The starting design is an 83-residue minibinder against an Immunity 53 family protein from Terriglobia (the target sequence may be a single domain of it).

Target: MPPIEFLQSWYLAQCDGEWEHALGVTIETLDNPGWMVTIDLAGTPLEDHPMPPVRRELSPNDWLVCGVDHNRFRGQGDGQKLGEIIDIFQKWAAAKPGSRRSPR

Starting binder: NPEEGLTLAELARYLKERAEKGDLVFYSISDVKEHSRGYSNEERADFLRSLLGIKPDNFEFDYGKGKRLLAEFEEKARRDRQQ

The binder sits mostly against the target's strands. Its Phe26 lies on target Met36, Val65, Cys66, Arg74 and Gln76, with binder Leu24 and Glu60 also touching Val65. Polar contacts surround this patch: binder Asp31 pairs with target Arg72 and Arg74, binder Arg18 with target Asp69, and binder Arg68 with target Asp31. Binder Asp62 and Lys65 meet the target's Thr29 to Asp31 stretch. Both chains have an Asp31, so watch which is meant.

All structures and outcomes here are computed, with effects judged computationally from interface scores rather than measured by experiment. Each mutant is built on the best design so far and compared with it.

## Mutant 1: Leu24Phe and Phe26Tyr

Leu24Phe with Phe26Tyr is strongly disfavored by the calculation. Both original loop residues rest on target Val65, and Phe26 reaches well across the neighboring strands. The mutant cannot be placed reliably on the target. A bulkier residue at 24 or an added hydroxyl at 26 could crowd this patch, but the two effects can't be separated.

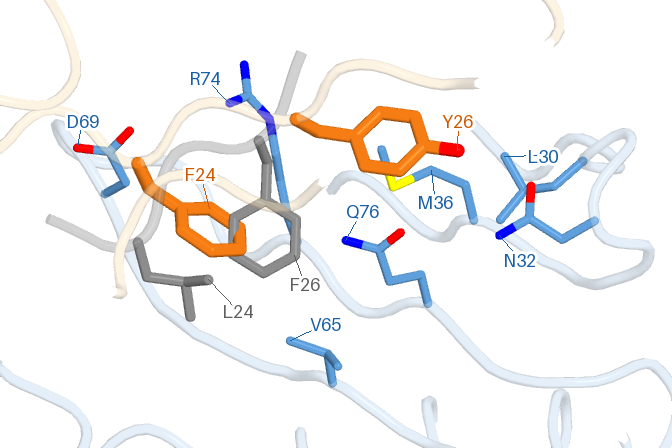
Leu24Phe and Phe26Tyr near target Met36, Val65, Arg74 and Gln76, with old side chains in gray, new ones in orange and target residues in blue. The close-ups each come from a single predicted structure, whose polar contacts are dashed; the description keeps to bonds found in a majority of the models.

## Mutant 2: Asp62Glu

Asp62Glu is far inferior by the score. Binder Asp62 lies against target Leu30 and Asp31 and hydrogen bonds to the latter's backbone, despite their like charges. With Glu, no dependable binding mode emerges. The charge is unchanged, so the extra methylene probably spoils a close geometric fit.

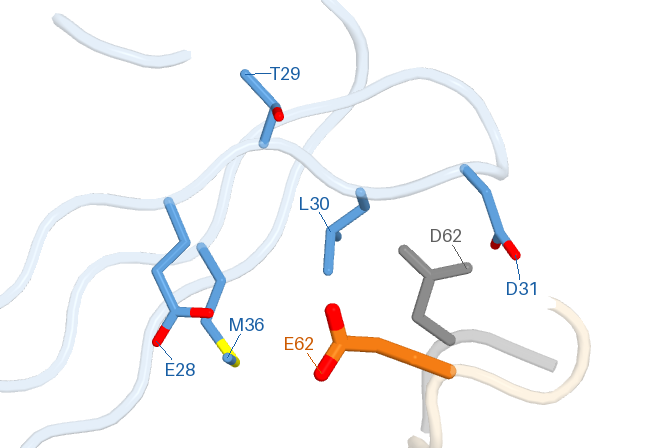
Asp62Glu beside target Thr29, Leu30 and Asp31.

## Mutant 3: Glu3Tyr and Asp31Glu

The pair Glu3Tyr and Asp31Glu is favored by the calculation and becomes the best design so far. Binder Glu31 keeps both salt bridges to target Arg72 and Arg74, while Tyr3, like the Glu before it, only grazes target His70 and Arg72. Nearby, binder Pro2 gains packing against Arg72, and Tyr14 against His70. This edge may settle more snugly, though neither substitution can be credited alone.

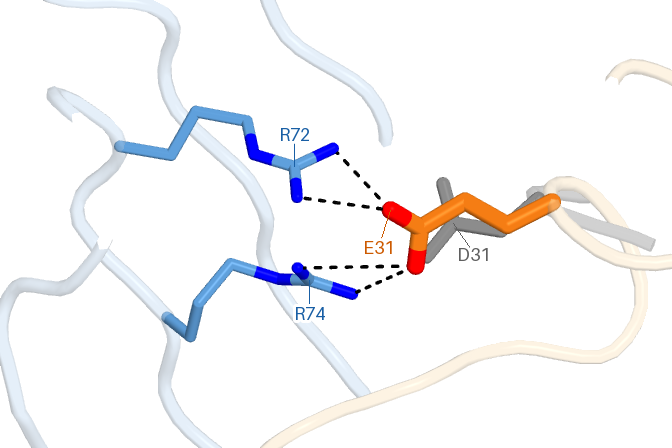
Asp31Glu facing target Arg72 and Arg74.

## Mutant 4: Arg68Glu

With Arg68Glu, the mutant is heavily disfavored. Binder Arg68, on the fourth helix, forms a salt bridge with target Asp31, and Glu puts a negative charge beside that same carboxylate. Trading attraction for repulsion is the likely cause.

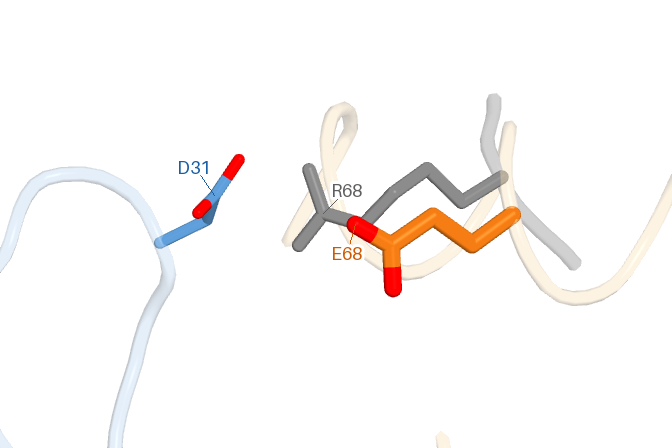
Arg68Glu next to target Asp31.

## Mutant 5: Glu60Phe

Glu60Phe is superior by the score and is carried forward. Binder Glu60 touches target Val65 but sits close to the like-charged target Glu57. Phe removes that repulsion, packs against target Arg55, Val65 and Gln76, and makes a backbone hydrogen bond to Gln76. Binder Asp57 also gains a backbone hydrogen bond to Arg55.

Two binder contacts go, Pro2 with Arg72 and Leu24 with Val65. It seems worth that price to have a nonpolar group covering the valine and the aliphatic parts of its neighbors.

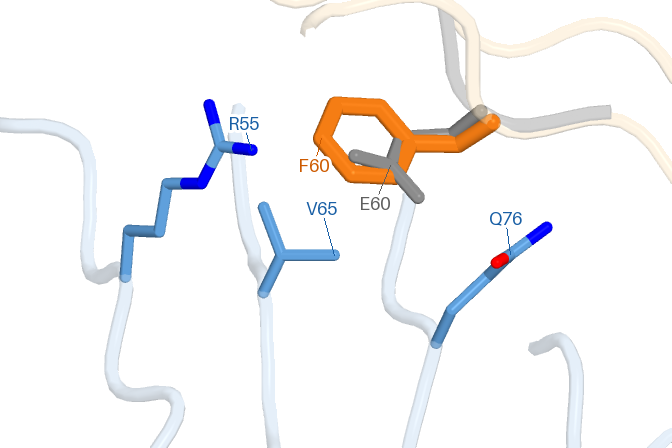
Glu60Phe among target Arg55, Val65 and Gln76.

## Mutant 6: Asp57Glu and Lys65Asn

Together, Asp57Glu and Lys65Asn are favored, and both join the best design so far. Binder residue 57 keeps its backbone hydrogen bond to target Arg55. Asn65 gives up the lysine's hydrogen bonds to target Thr29 and its packing on target Asp31, and only brushes that stretch. Those losses don't explain an improvement. One possible contribution is that binder Asp62 no longer has its charge close to target Asp31.

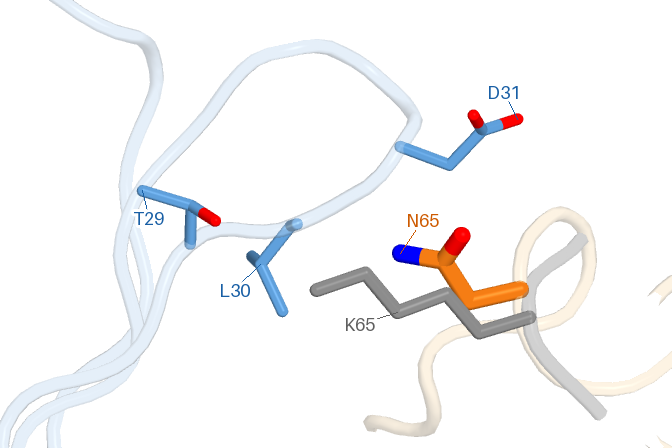
Lys65Asn alongside target Thr29, Leu30 and Asp31.

## Mutant 7: Phe26His and Asn58Leu

Combining Phe26His with Asn58Leu gives a much inferior mutant, whose position on the target is uncertain. Binder Phe26 by now covers target Val65, Cys66, Arg74, Gly75 and Gln76, and Asn58 hydrogen bonds to target Arg55. His is smaller and more polar than Phe, and a Leu side chain cannot hydrogen bond, so either could be responsible.

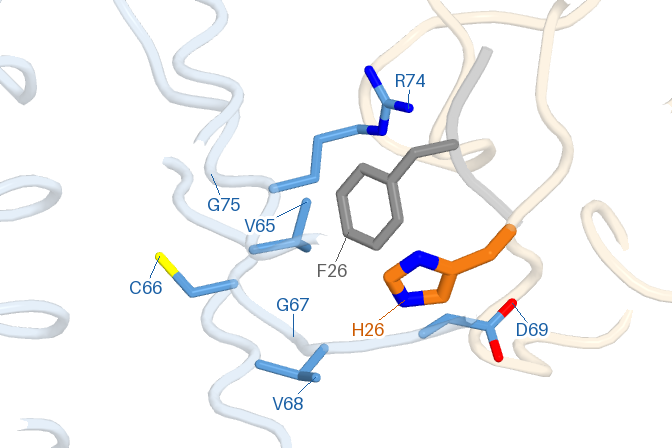
Phe26His over target Val65, Cys66, Arg74 and Gly75.

## Mutant 8: Arg18Gln and Asp62Glu

Arg18Gln plus Asp62Glu is disfavored by a wide margin. Neutral Gln18 loses the salt bridge to target Asp69 and finds no lasting partner. Glu62 still touches target Leu30, but loses the hydrogen bond to the target Asp31 backbone and approaches the negative target Glu28. New hydrogen bonds from binder Tyr3 and Asn65 don't compensate. Asp62Glu is already very costly alone, so this says little about Arg18.

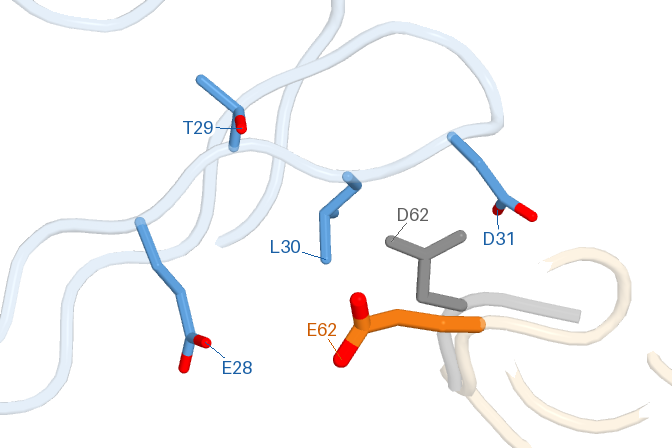
Asp62Glu near target Glu28, Leu30 and Asp31.

## Mutant 9: Asp62Ser

By the score, Asp62Ser is greatly inferior. Ser hydrogen bonds to target Asp31, but the packing on target Leu30 and the aspartate's bond to the target backbone are gone. Removing an acid near another acid might look helpful, yet this site appears to need both the reach and the hydrogen-bonding geometry of Asp.

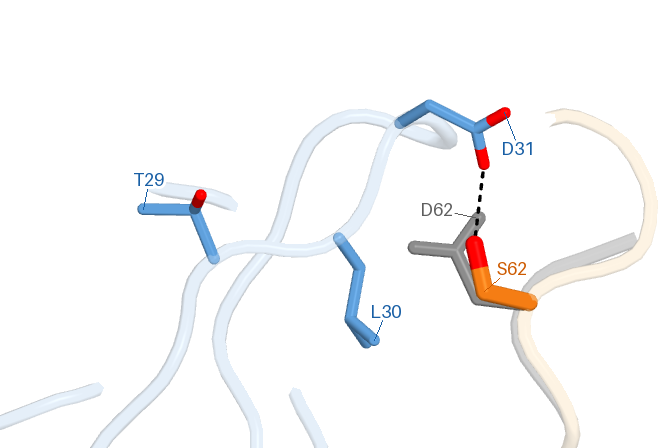
Asp62Ser by target Thr29, Leu30 and Asp31.

## Mutant 10: Phe60Tyr and Asn65Lys

Phe60Tyr with Asn65Lys is disfavored. Tyr60 hydrogen bonds to target Glu57 and keeps the Val65 contact and the backbone bond to Gln76, but no longer packs on Arg55 or Gln76. Lys65 recovers its hydrogen bonds to target Thr29.

Elsewhere, binder Leu24 and Phe26 gain some packing, binder Glu57 loses its bond to Arg55, and binder Asp62 again comes close to the charge of target Asp31. New side-chain hydrogen bonds clearly don't guarantee a better result, although the cost can't be assigned to either substitution.

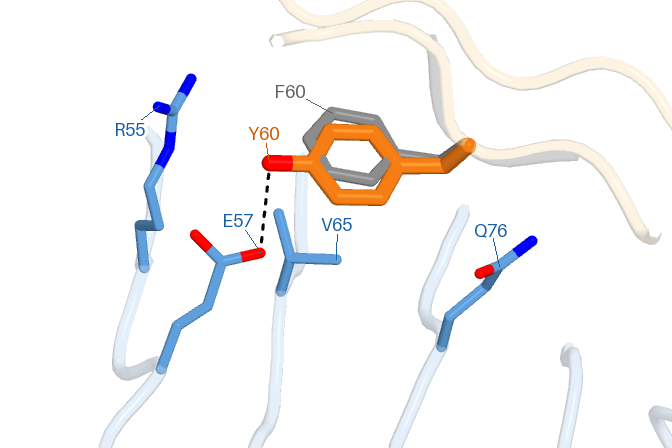
Phe60Tyr amid target Arg55, Glu57, Val65 and Gln76.

## Mutant 11: Glu31Pro

The substitution Glu31Pro is severely disfavored and leaves no trustworthy docked structure. Binder Glu31 normally bridges target Arg72 and Arg74 from the second helix. Proline has no charge to offer them and lacks a backbone NH, so it may disturb the helix as well as remove the salt bridges.

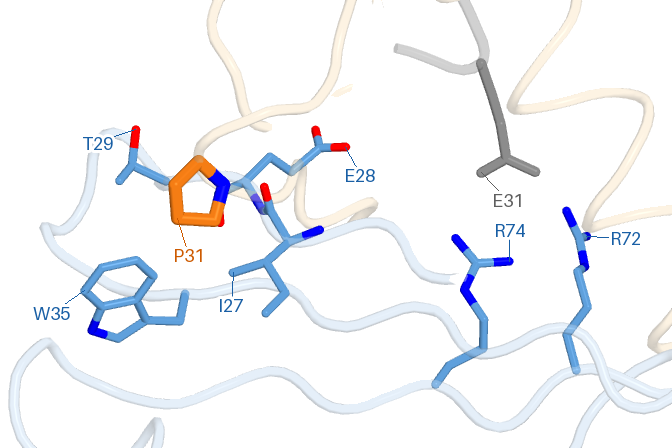
Glu31Pro, laid onto the earlier design's pose, near target Arg72 and Arg74.

## Mutant 12: Tyr14Leu and Asp62Arg

Tyr14Leu and Asp62Arg together are far inferior, and the modelled placement is unreliable. Binder Tyr14 both packs against and hydrogen bonds to target His70, and Leu has neither the ring nor the hydroxyl. Arg62 might seem a good partner for target Asp31, but it is long and cannot accept a backbone hydrogen bond as Asp does. The other results at 62 suggest this substitution could account for the drop by itself.

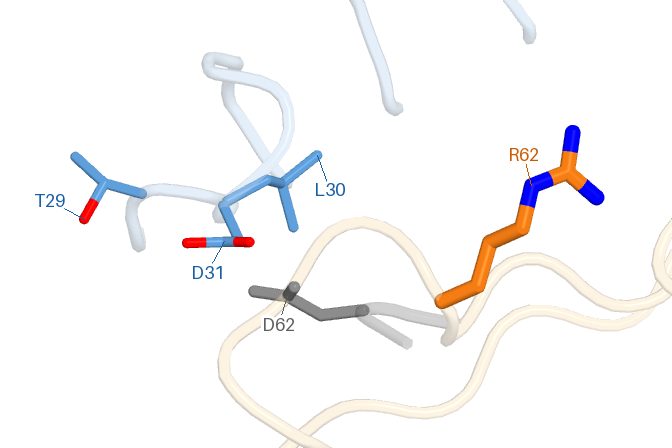
Asp62Arg, superimposed on the earlier design's pose, beside target Thr29, Leu30 and Asp31.

## Mutant 13: Ser28Gly

Ser28Gly is sharply disfavored by the calculation. In the best design so far, binder Ser28 packs against target Met36, whereas Gly hardly reaches Met36 or Arg74. Binder Glu57 also loses its backbone bond to target Arg55. That is a large penalty for so small a side chain, and glycine may additionally loosen the loop carrying Phe26.

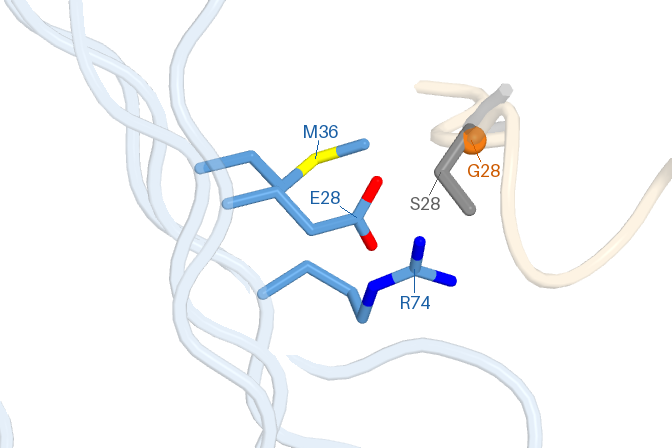
Ser28Gly near target Glu28, Met36 and Arg74.

## Mutant 14: Phe60Leu

Phe60Leu comes out about level by the score, so Phe stays. Leu keeps the contact with target Val65 and the backbone bond to Gln76, but loses the packing on Arg55 and Gln76. Meanwhile, binder Leu24 regains Val65 and Phe26 regains target Met36, which may offset the loss. An aromatic ring seems optional at 60.

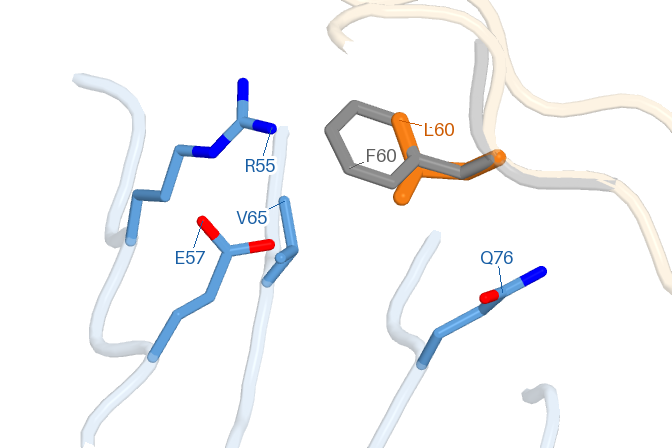
Phe60Leu against target Arg55, Val65 and Gln76.

## Mutant 15: Phe26Tyr and Phe61Leu

The combination of Phe26Tyr and Phe61Leu is strongly disfavored, with no convincing fit to the target. Binder Phe26 is central to the packing, while Phe61 only skims target Gln76. Phe26Tyr also features in mutant 1, which casts suspicion on the hydroxyl, but it has a companion substitution in both cases.

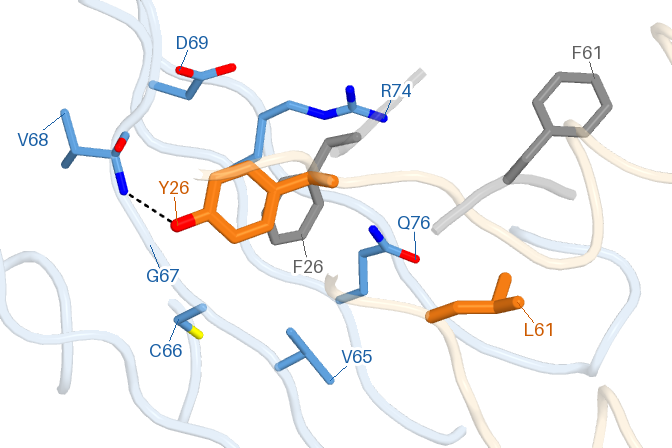
Phe26Tyr and Phe61Leu around target Val65, Cys66, Arg74 and Gln76.

## Mutant 16: Phe61Asp

On its own, Phe61Asp is far inferior and yields no well-defined complex. The faint contact between binder Phe61 and target Gln76 doesn't explain this. The ring may support the loop that presents Phe60 and Asp62, or a charge may be poorly tolerated here. Either way, Phe26Tyr cannot be assumed to explain mutant 15 alone.

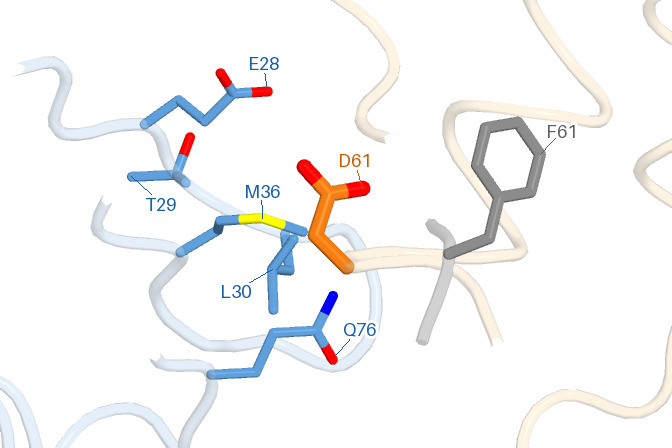
Phe61Asp, placed on the earlier design's pose, near target Leu30, Met36 and Gln76.

## Mutant 17: Tyr3Glu and Glu57Asp

Tyr3Glu and Glu57Asp, both returns to starting residues, are disfavored as a pair. Position 3 stays marginal to the interface, and binder Asp57 actually adds a salt bridge to target Arg55. However, binder Asn58 loses its hydrogen bond to Arg55, Tyr14 stops packing on target His70, and Asp62 is again near the charge of target Asp31. These indirect changes may outweigh the new salt bridge.

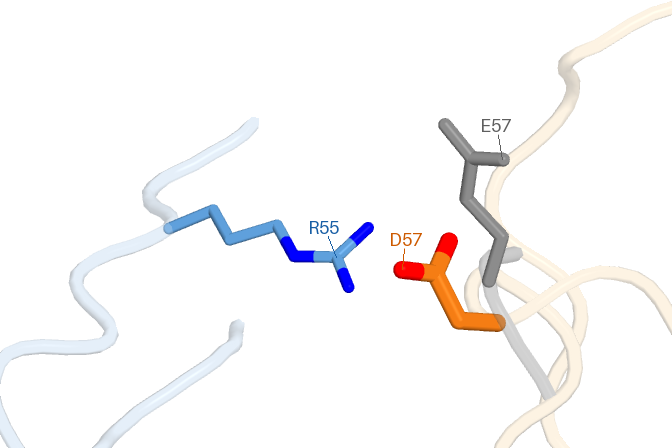
Glu57Asp next to target Arg55.

## Mutant 18: Ser30Ala and Phe60Pro

Ser30Ala with Phe60Pro proves markedly inferior by the score. Ala30 lacks the hydroxyl that bonds to target Glu28. Pro60 retains packing on target Val65 and Gln76 and the backbone bond to Gln76, but loses Arg55, while binder Leu24 returns to Val65. Leu60 gives up Arg55 without penalty, so the missing serine bond or proline's constraint on the loop is a more plausible cause.

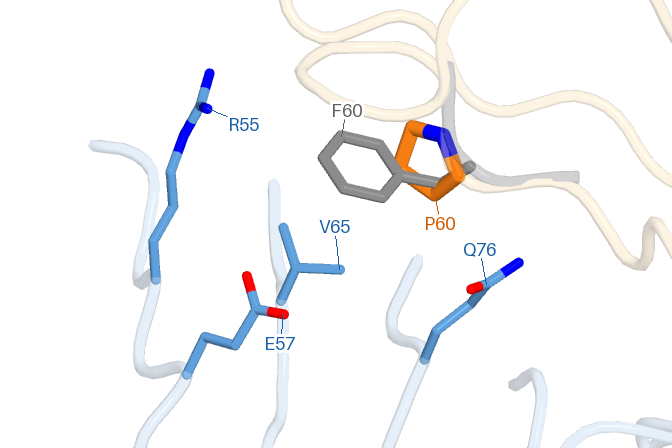
Phe60Pro close to target Arg55, Val65 and Gln76.

## Mutant 19: Asn65Phe

The calculation rates Asn65Phe as inferior. Binder Asn65 lightly touches target Thr29, Leu30 and Asp31, and the larger Phe merely grazes Asp31, gaining no real packing. The like-charge approach between binder Asp62 and target Asp31 reappears, as it does in mutants 10 and 17, and may contribute.

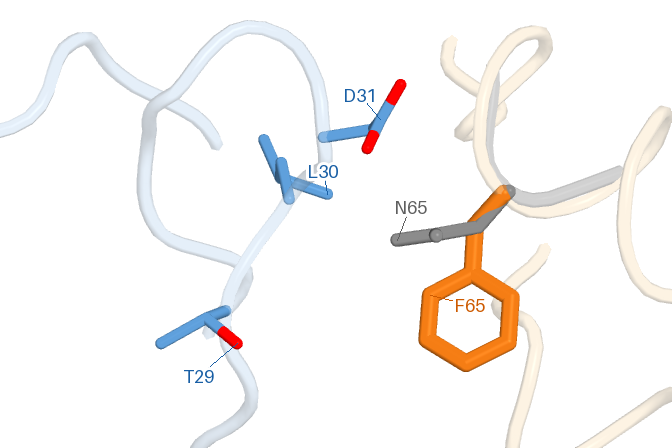
Asn65Phe beside target Thr29, Leu30 and Asp31.

## The resulting design and what the target wants

The best design overall is mutant 6, carrying Glu3Tyr, Asp31Glu, Asp57Glu, Glu60Phe and Lys65Asn. It is far superior to the start by the score, and its interface is predicted with confidence.

Final binder: NPYEGLTLAELARYLKERAEKGDLVFYSISEVKEHSRGYSNEERADFLRSLLGIKPENFFFDYGNGKRLLAEFEEKARRDRQQ

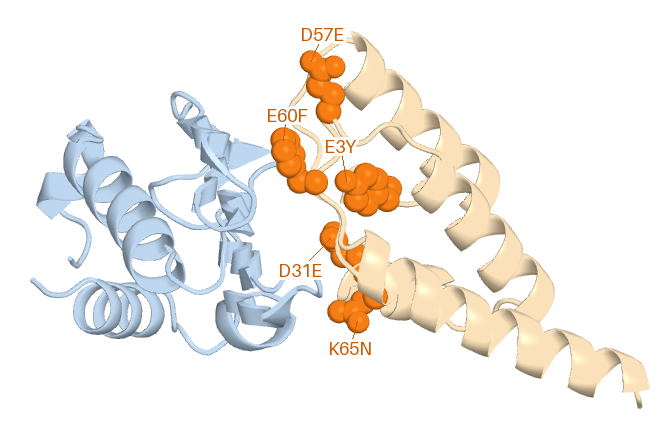
The final complex, with the target in pale blue, the binder in pale orange and side chains that differ from the start as orange spheres.

The predictions favor nonpolar cover over the strands around target Val65, supplied by binder Phe26 and by Phe or Leu at 60. Keep Phe61 despite its slight contact, and keep Ser28 against target Met36. Every mutant replacing Phe26 fares much worse, though none changes it alone.

Around that patch, they favor matched charges: an acid at binder 31 for target Arg72 and Arg74, and Arg68 for target Asp31. Binder 62 appears to need Asp specifically, to fit against target Leu30 and the adjoining backbone, while Asn is preferred to Phe at 65. Binder Tyr14, Arg18, Ser30 and Asn58 provide polar contacts to target His70, Asp69, Glu28 and Arg55, respectively. They are sensible to retain, although their individual contributions are untested.

For predicted binding, avoid acids at binder 60, 61 and 68, proline at 31, glycine at 28, and longer or shorter side chains at 62. Judge any new hydrogen bond or salt bridge together with the contacts lost around it.